The binder in this run covers a mostly helical patch on a bacterial monooxygenase, along with parts of the neighbouring strands and a loop. The surface mixes hydrophobic side chains with acidic and basic ones. The binder is a nanobody, numbered sequentially along its chain rather than by an antibody scheme.

Target sequence: MSLHVVAELRAASGQEDRLRTTLEALIEPSLAEEGAISYQPFVDPNDPRHWVMVEEWTDNDALEAHFRTPHFQHAAKVLEDVLAEPLVVRRLTPA

Starting nanobody: EVQLVESGGGLVQTGDSLRLSCAASGSSGIIFLMAWFRQAPGKQRELVARVFNDGDIDYADFAKVRFTISRDTAKQTVYLQMSSLRPEDTAVYYCAVRDGYYRYWGQGTQVTVSS

Structure prediction before any mutation:
């Protein structure tokens, strides 16, 4: 059963470009992971500091492997400094 | 999912030292970051120090000289050695970790520094 993830991110004032570049840099390496089905950022057209990552992984083990990658760990470190508030994450399965 | 147990707080006098510890359990992944925060009465919670799984350490300015953070990766435990304590250090000290996308908080340990 595939695992869907929705993560909402909001940049701190002045950190909008760092958030964007960090999330954009994650796309290609994340899609190259064996268990990645989809990995796509979205930006809120009414608030360009508000981003949503929509992801799909083959299973929970694939998501755990994603957390161990150098590209995820680098991004996570940058995100500690650029987010205005804690990210909001939901893990979902298809209805 | 991740559970955090802080210990080591208490009532001490100005100039004393304390060592806080926080043990993490229940992680099914990699604990990327372990950190200490504190919250004094009427103030917002503030970072004291953090250590990443690659060994990088950051300190708040007030902590750089008097406090030392360290991590025992095998025990999934983070420590805060606090020296030369002052009444201004009185706060509830919270352990925090990042595991994957999620941040987890301990329930806190009280540190009270009397004059």
């Amino acid at each position: 059963m595939s695992l869907h993830v929705v993560a909402e991110l909001r940049a701190a004032s002045g950190q909008e470009d760092r958030l964007r570049t960090t999330l954009e840099a994650l796309i290609e390496p994340s899609l190259a992971e064996e268990g990645a089905i989809s990995y796509q950022p979205f930006v809120d057209p009414n608030d360009p500091r508000h981003w949503v990552m929509v992801e799909e992984w083959t299973d929970n083990d694939a998501l755990e492997a994603h957390f161990r990658t150098p590209h995820f760990q680098h991004a996570a470190k940058v995100l500690e400094d650029v987010l205005a508030e804690p990210l909001v994450v939901r893990r979902l399965t298809p209805a | 999912e991740v559970q955090l147990v802080e210990s080591g707080g208490g009532l001490v006098q100005t100039g004393d030292s304390l060592r806080l510890s926080c043990a993490a359990s229940g992680s099914s992944g990699i604990i990327f970051l372990m950190a200490w925060f504190r919250q004094a009465p009427g103030k917002q919670r503030e970072l004291v120090a953090r250590v990443f799984n690659d060994g990088d350490i950051d300190y708040a300015d007030f902590a750089k000289v008097r406090f030392t953070i360290s991590r025992d990766t095998a025990k999934q435990t983070v420590y805060l050695q606090m020296s030369s304590l002052r009444p201004e250090d009185t706060a509830v000290y919270y352990c925090a970790v990042r595991d994957g996308y999620y941040r987890y908080w301990g329930q806190g340990t009280q540190v009270t520094v009397s004059s």

The structures and binding outcomes here were all computed, not measured.

At the start, the nanobody's CDR1 loop lay along the target's helices, touching E64, R68, A76 and E80. CDR2 met the target's Q73, K77 and D81. CDR3 paired its arginines with the target's E80 and reached the strands at V5, E55, V89 and R91. Every substitution below was made in the nanobody. Each mutant was built on and compared with the current lead, initially the starting design.

## Mutant 1: position 32

Changing F to V at position 32, in CDR1, increased predicted affinity, and this mutant became the current lead. Both side chains rested against the target's A76. With valine, the backbone of the binder's S28 and I30 gained hydrogen bonds to the target's R68 and Q73 respectively, although the binder's N53 lost its bond to Q73. The smaller side chain may have let CDR1 settle against the helices.

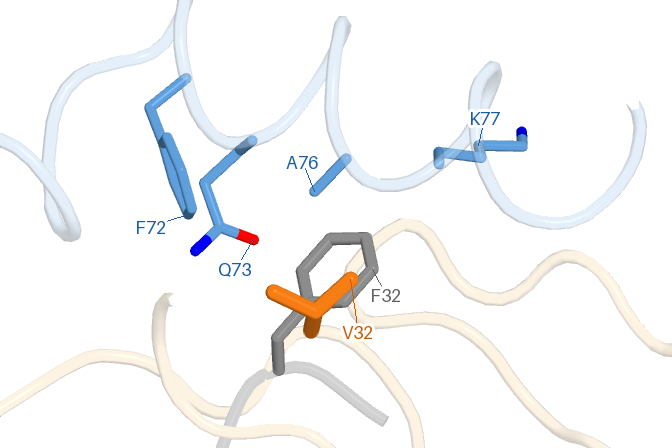
F to V at position 32 near the target's Q73 and A76, with the old side chain gray, the new one orange and target residues blue. Here and below, any dashes link polar atoms that lie close in one sampled model; the description keeps to bonds found in a majority of the models.

## Mutant 2: positions 30 and 52

I to F at position 30 in CDR1, together with F to W at position 52 in CDR2, gave weaker predicted binding. F30 reached the target's F67 but lost Q73, while W52 spread onto the target's A76, which the binder's V32 no longer touched. The larger tryptophan may have displaced valine, though the two substitutions could not be separated here.

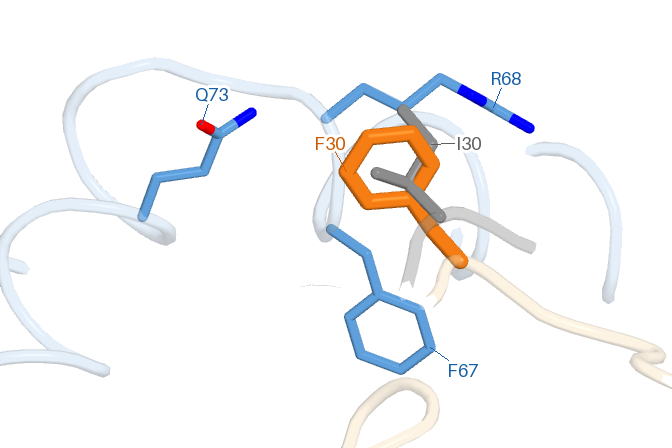
I to F at position 30 near the target's F67, R68 and Q73, with the old binder overlaid on the new pose.

## Mutant 3: positions 30 and 99

With I to F at position 30 and D to E at position 99, in CDR3, predicted affinity increased, making this the current lead. Isoleucine had touched the target's R68 and Q73. Phenylalanine lay against E64, F67 and R68 and kept the backbone hydrogen bond to Q73, plausibly because a flat ring suited this shelf of side chains. Neither acid at 99 held a lasting target contact, but an indirect contribution remained possible.

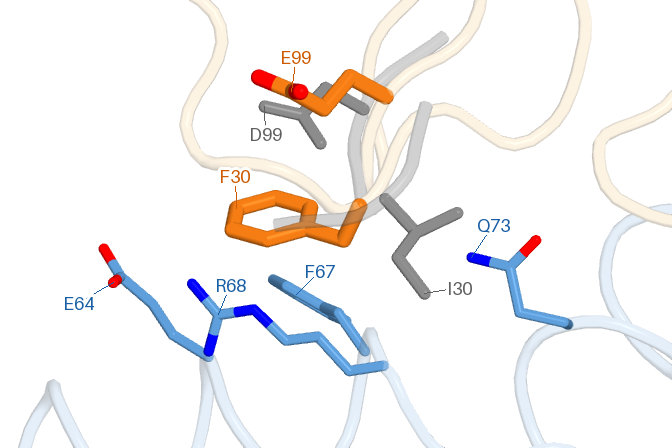
I to F at position 30 and D to E at position 99, with the target's E64, F67, R68 and Q73.

## Mutant 4: position 102

Predicted binding was weaker after Y to H at position 102, in CDR3. Both rings only grazed the target's V89 and R91, so local contacts explained little. Further away, the binder's S28 lost its hydrogen bond to the target's R68, and F30 shifted its backbone bond from the target's Q73 to E64.

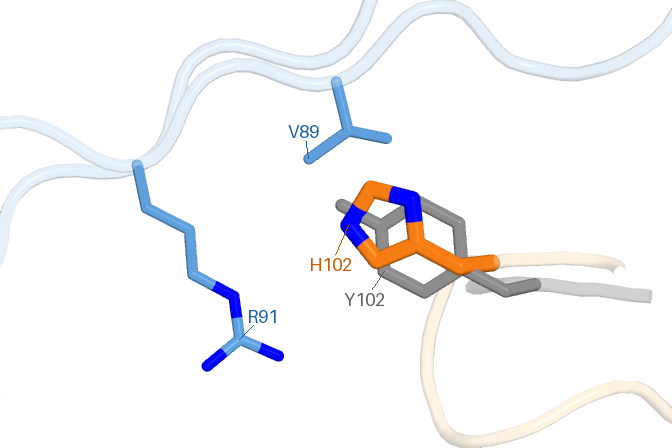
Y to H at position 102 beside the target's V89 and R91.

## Mutant 5: positions 100 and 101

Two CDR3 substitutions, G to S at position 100 and Y to W at position 101, sharply decreased predicted affinity. The mutant could not be placed reliably on the target. In the lead, G100 skimmed the target's F67 and F72, while Y101 nestled among V5, F67, L87 and V89 and hydrogen-bonded to E55. Either added bulk could have crowded this pocket, and tryptophan also lacks tyrosine's hydroxyl.

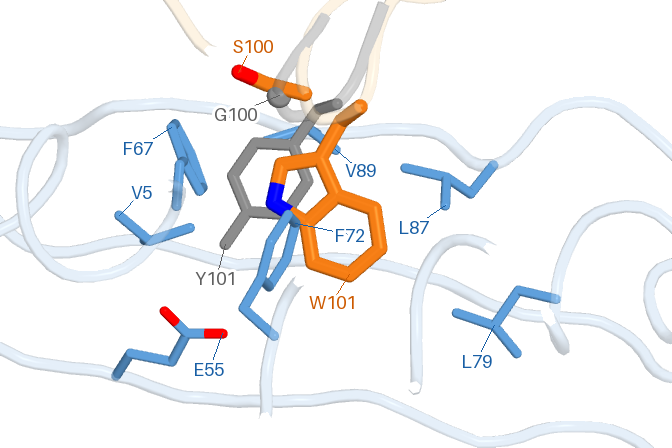
G to S at position 100 and Y to W at position 101, with the target's V5, E55, F67, F72, L87 and V89.

## Mutant 6: positions 50 and 52

R to M at position 50 and F to Y at position 52, both in CDR2, made predicted binding much weaker. No dependable binding geometry emerged. Methionine could not replace R50's salt bridge to the target's D81, and tyrosine added a hydroxyl to the ring that had leaned on the target's K77. The lost charge was a plausible cause, but was not tested alone.

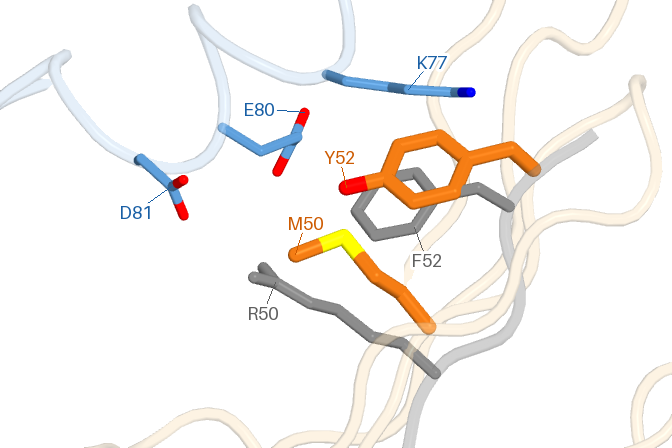
R to M at position 50 and F to Y at position 52, near the target's K77, E80 and D81.

## Mutant 7: positions 30 and 102

Predicted affinity decreased greatly with F to M at position 30 and Y to N at position 102. Methionine touched the target's R68 and Q73 but gave up the ring's contacts with E64 and F67. Asparagine just brushed the target's R91 and no longer reached V89. Both sites lost an aromatic surface, so either may have mattered.

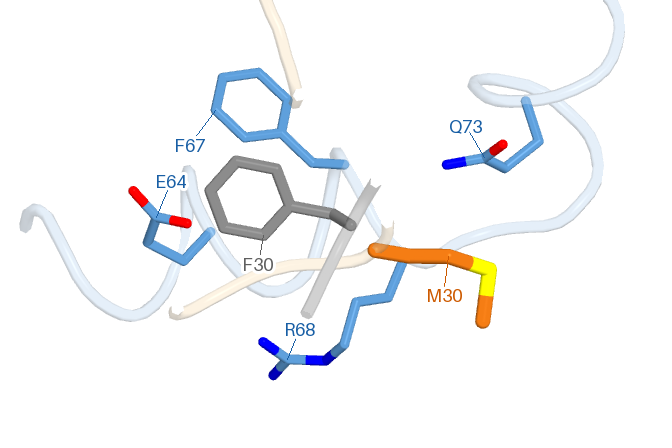
F to M at position 30 among the target's E64, F67, R68 and Q73.

## Mutant 8: positions 30 and 50

Combining F to T at position 30 with R to A at position 50 left predicted binding far weaker. The model gave no trustworthy placement. These short side chains removed both the ring beside the target's F67 and the charge paired with its D81, probably loosening CDR1 and CDR2 at once.

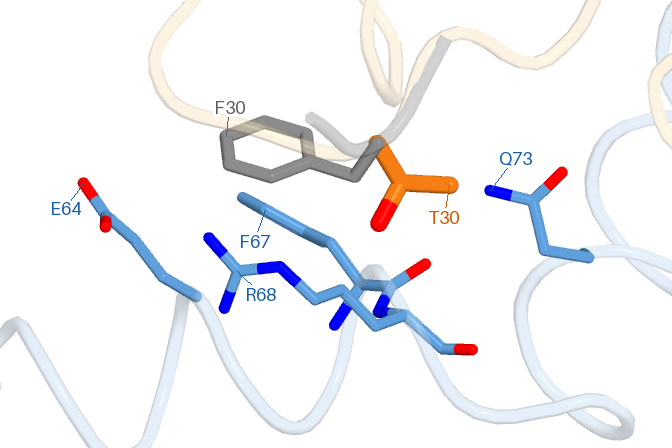
F to T at position 30, overlaid on the lead's pose, with the target's E64, F67, R68 and Q73.

## Mutant 9: position 32

V to F at position 32 restored the starting residue and decreased predicted affinity. The ring touched more of the target than valine had, adding Q73 and K77 to A76. However, the binder's F30 lost its packing with the target's E64 and F67, and S28 lost its bond to R68. Extra contact at one position apparently came at the neighbours' expense.

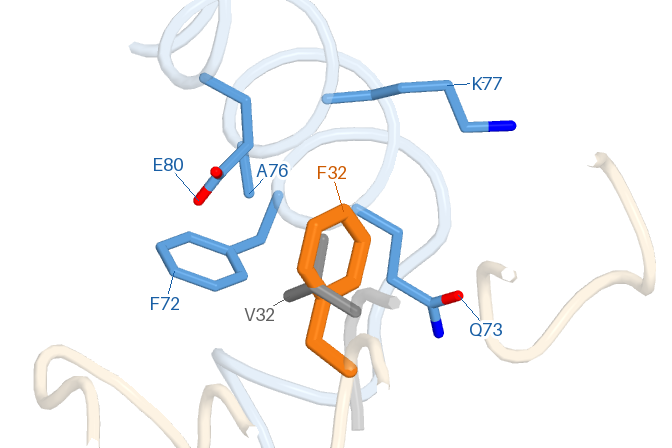
V to F at position 32 against the target's Q73, A76 and K77.

## Mutant 10: position 32

Predicted binding was much weaker with V to L at position 32. Leucine reached the target's Q73 as well as A76, but the backbone hydrogen bonds from the binder's S28 and F30 disappeared. A longer side chain again seemed to unseat CDR1, although size alone could not explain why leucine fared worse than phenylalanine.

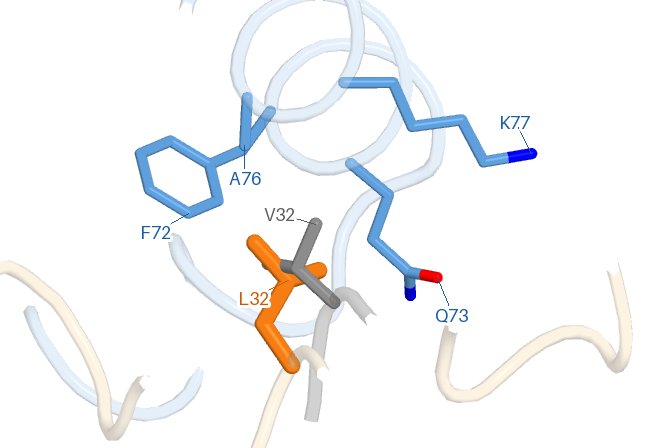
V to L at position 32 near the target's Q73 and A76.

## Mutant 11: positions 28 and 102

S to G at position 28 in CDR1, paired with Y to H at position 102, decreased predicted affinity. Glycine lost serine's backbone hydrogen bond to the target's R68, and histidine only skimmed the target's V89. Histidine alone had already cost that bond and weakened predicted binding, so glycine's own effect was unclear.

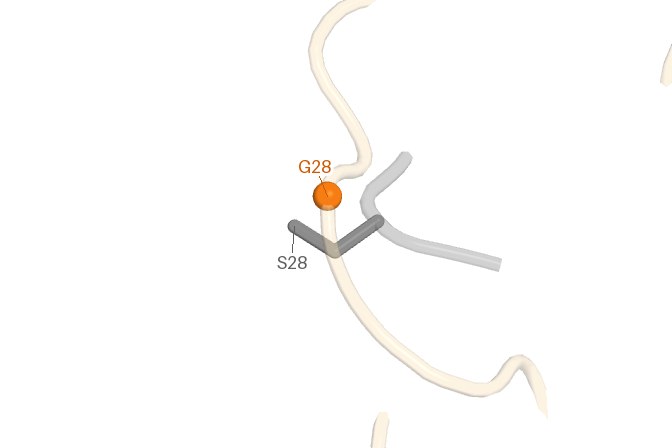
S to G at position 28, with the old binder overlaid on the new pose and no target residue near enough to draw.

## Mutant 12: position 30

F to W at position 30 produced weaker predicted binding. Tryptophan kept the contacts with the target's F67 and R68 and the backbone bond to Q73. It lost E64, however, and the binder's S28 let go of R68. The shelf seemed to accept a larger ring, but with a poorer fit.

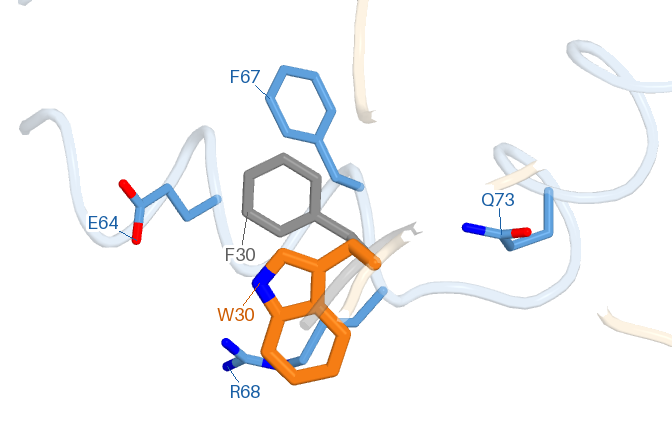
F to W at position 30 beside the target's E64, F67, R68 and Q73.

## Mutant 13: position 30

After F to I at position 30, predicted affinity decreased steeply. Without the ring against the target's E64, F67 and R68, the nanobody had no reliable modelled position. This mutant differed from mutant 1 only by E99, suggesting that the gain in mutant 3 depended on phenylalanine and that E99 was no help without it.

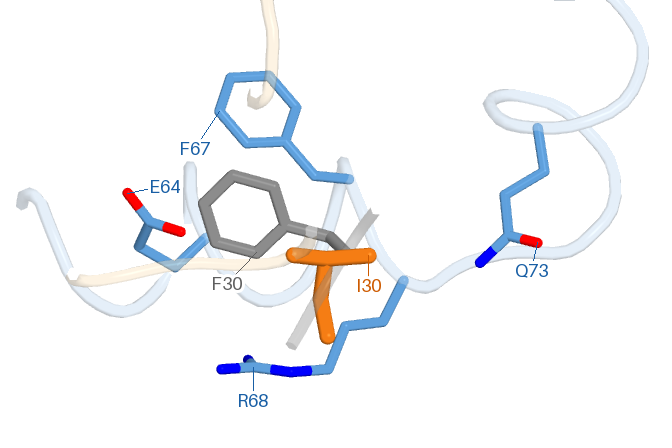
F to I at position 30 with the target's E64, F67, R68 and Q73.

## Mutant 14: positions 52 and 53

Predicted binding became far weaker with F to N at position 52 and N to R at position 53, both in CDR2. The complex could not be modelled with confidence. F52 had covered the target's K77, while N53 had only brushed Q73. Losing the ring, or adding positive charge near that lysine, could each have been responsible.

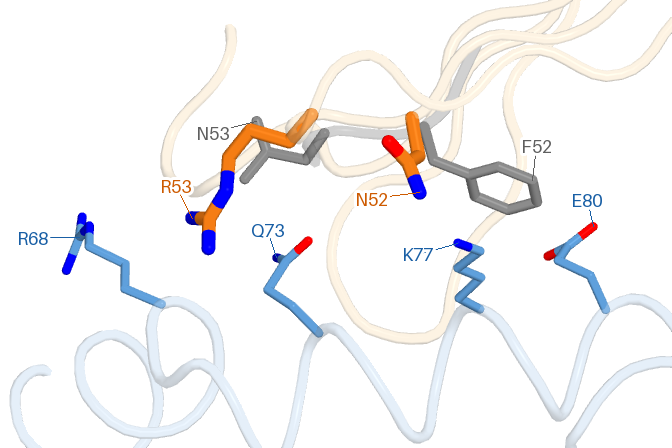
F to N at position 52 and N to R at position 53, overlaid on the lead's pose near the target's Q73, K77 and E80.

## Mutant 15: position 54

D to K at position 54, in CDR2, caused a large decrease in predicted affinity. Aspartate had formed a salt bridge with the target's K77. Lysine found no lasting partner, and the nanobody sat differently on the target. Most likely, an attraction had been turned into a repulsion.

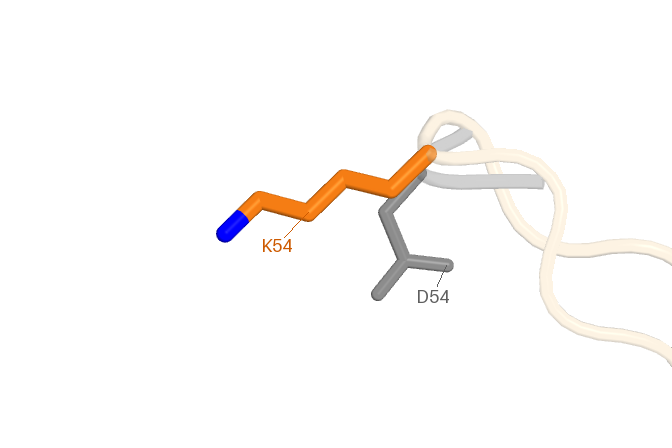
D to K at position 54, with the old binder overlaid on the new pose and no target residue within drawing range.

## Mutant 16: positions 33 and 102

L to F at position 33 in CDR1 and Y to D at position 102 gave stronger predicted binding, and this mutant became the current lead. Where tyrosine had only grazed the target's R91, aspartate formed a salt bridge with it. F33 leaned on the target's E80 as leucine had, while the binder's R50 and F52 gained contact with E80, in R50's case including a salt bridge. Either substitution could have contributed.

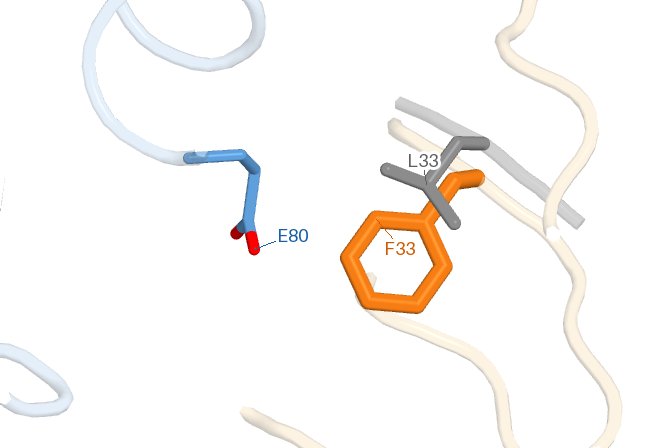
L to F at position 33 against the target's E80.

## Mutant 17: positions 32 and 52

Predicted affinity decreased with V to I at position 32 and F to W at position 52. Isoleucine still touched the target's A76, and tryptophan still covered K77 and E80. Elsewhere, the binder's F30 lost its backbone bond to the target's Q73, and R50 lost its salt bridge to D81. Extra bulk at either site may have nudged the loops out of place.

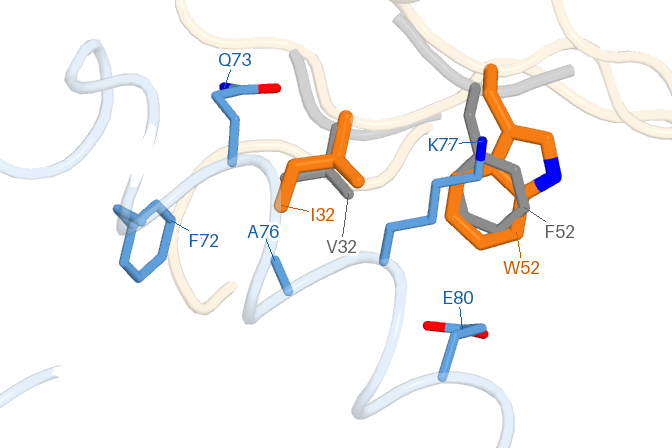
V to I at position 32 and F to W at position 52, with the target's A76, K77 and E80.

## Mutant 18: position 52

F to E at position 52 made predicted binding much weaker. Glutamate touched the target's K77 without forming a salt bridge, and lost the ring's contact with E80. The binder's R50 also parted from E80. A nearby lysine evidently did not justify an acid here, perhaps because the target's E80 and D81 were also close.

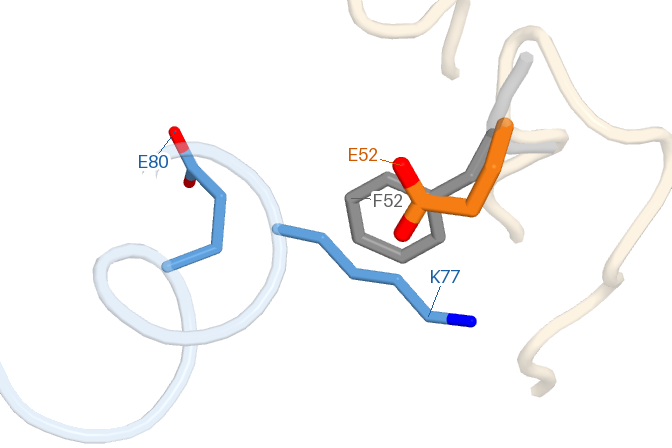
F to E at position 52 beside the target's K77 and E80.

## Mutant 19: position 101

With Y to D at position 101, predicted affinity decreased. Aspartate still touched the target's F67, L87 and V89, but lost V5, F72 and the hydrogen bond to E55. A short, charged side chain probably suited this largely hydrophobic pocket poorly, especially with an acid lining it.

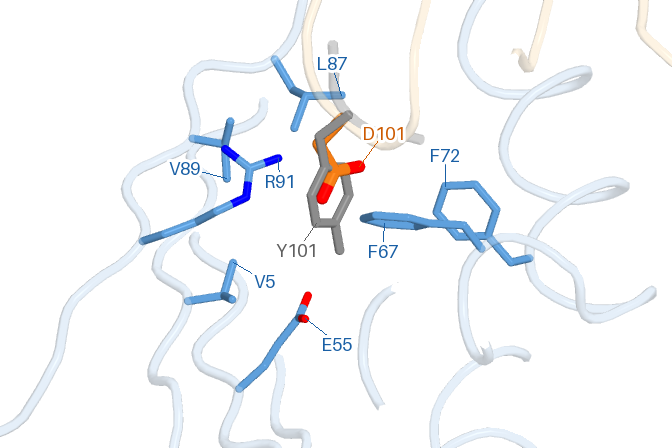
Y to D at position 101 among the target's V5, E55, F67, F72, L87 and V89.

## The overall lead

Mutant 16 was the best design, with a confidently modelled interface and much stronger predicted binding than the start. It carried I to F at position 30, F to V at position 32, L to F at position 33, D to E at position 99 and Y to D at position 102.

Final nanobody: EVQLVESGGGLVQTGDSLRLSCAASGSSGFIVFMAWFRQAPGKQRELVARVFNDGDIDYADFAKVRFTISRDTAKQTVYLQMSSLRPEDTAVYYCAVREGYDRYWGQGTQVTVSS

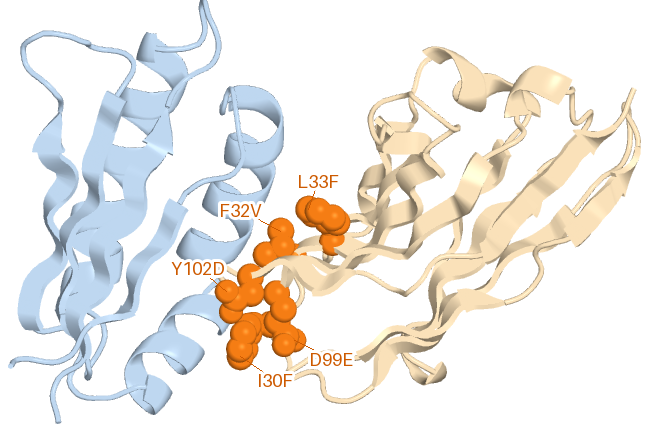
The final complex, with the target pale blue, the nanobody pale orange and the side chains that differ from the start as orange spheres.

## What this target wants

In CDR1, the predictions favored phenylalanine at position 30, against the target's E64, F67 and R68, and a compact valine at position 32, over A76. Larger residues at 32 tended to cost the loop its backbone hydrogen bonds.

Around the target's K77, E80 and D81, they favored matched charges: the binder's D54 and D56 facing the lysine, and R50, R98 and R103 facing the acids. Phenylalanine suited position 52, alongside K77 and E80.

In CDR3, tyrosine at position 101 supplied both a ring for the hydrophobic pocket and a hydrogen bond to the target's E55. Aspartate at 102, opposite the target's R91, and phenylalanine at 33 were favored as a pair.

The predictions argued against a positive charge at 54, an acid at 52 or 101, histidine at 102, and isoleucine or tryptophan in place of F30. Mutants that removed R50 or put tryptophan at 52 also fared worse, though always alongside another substitution.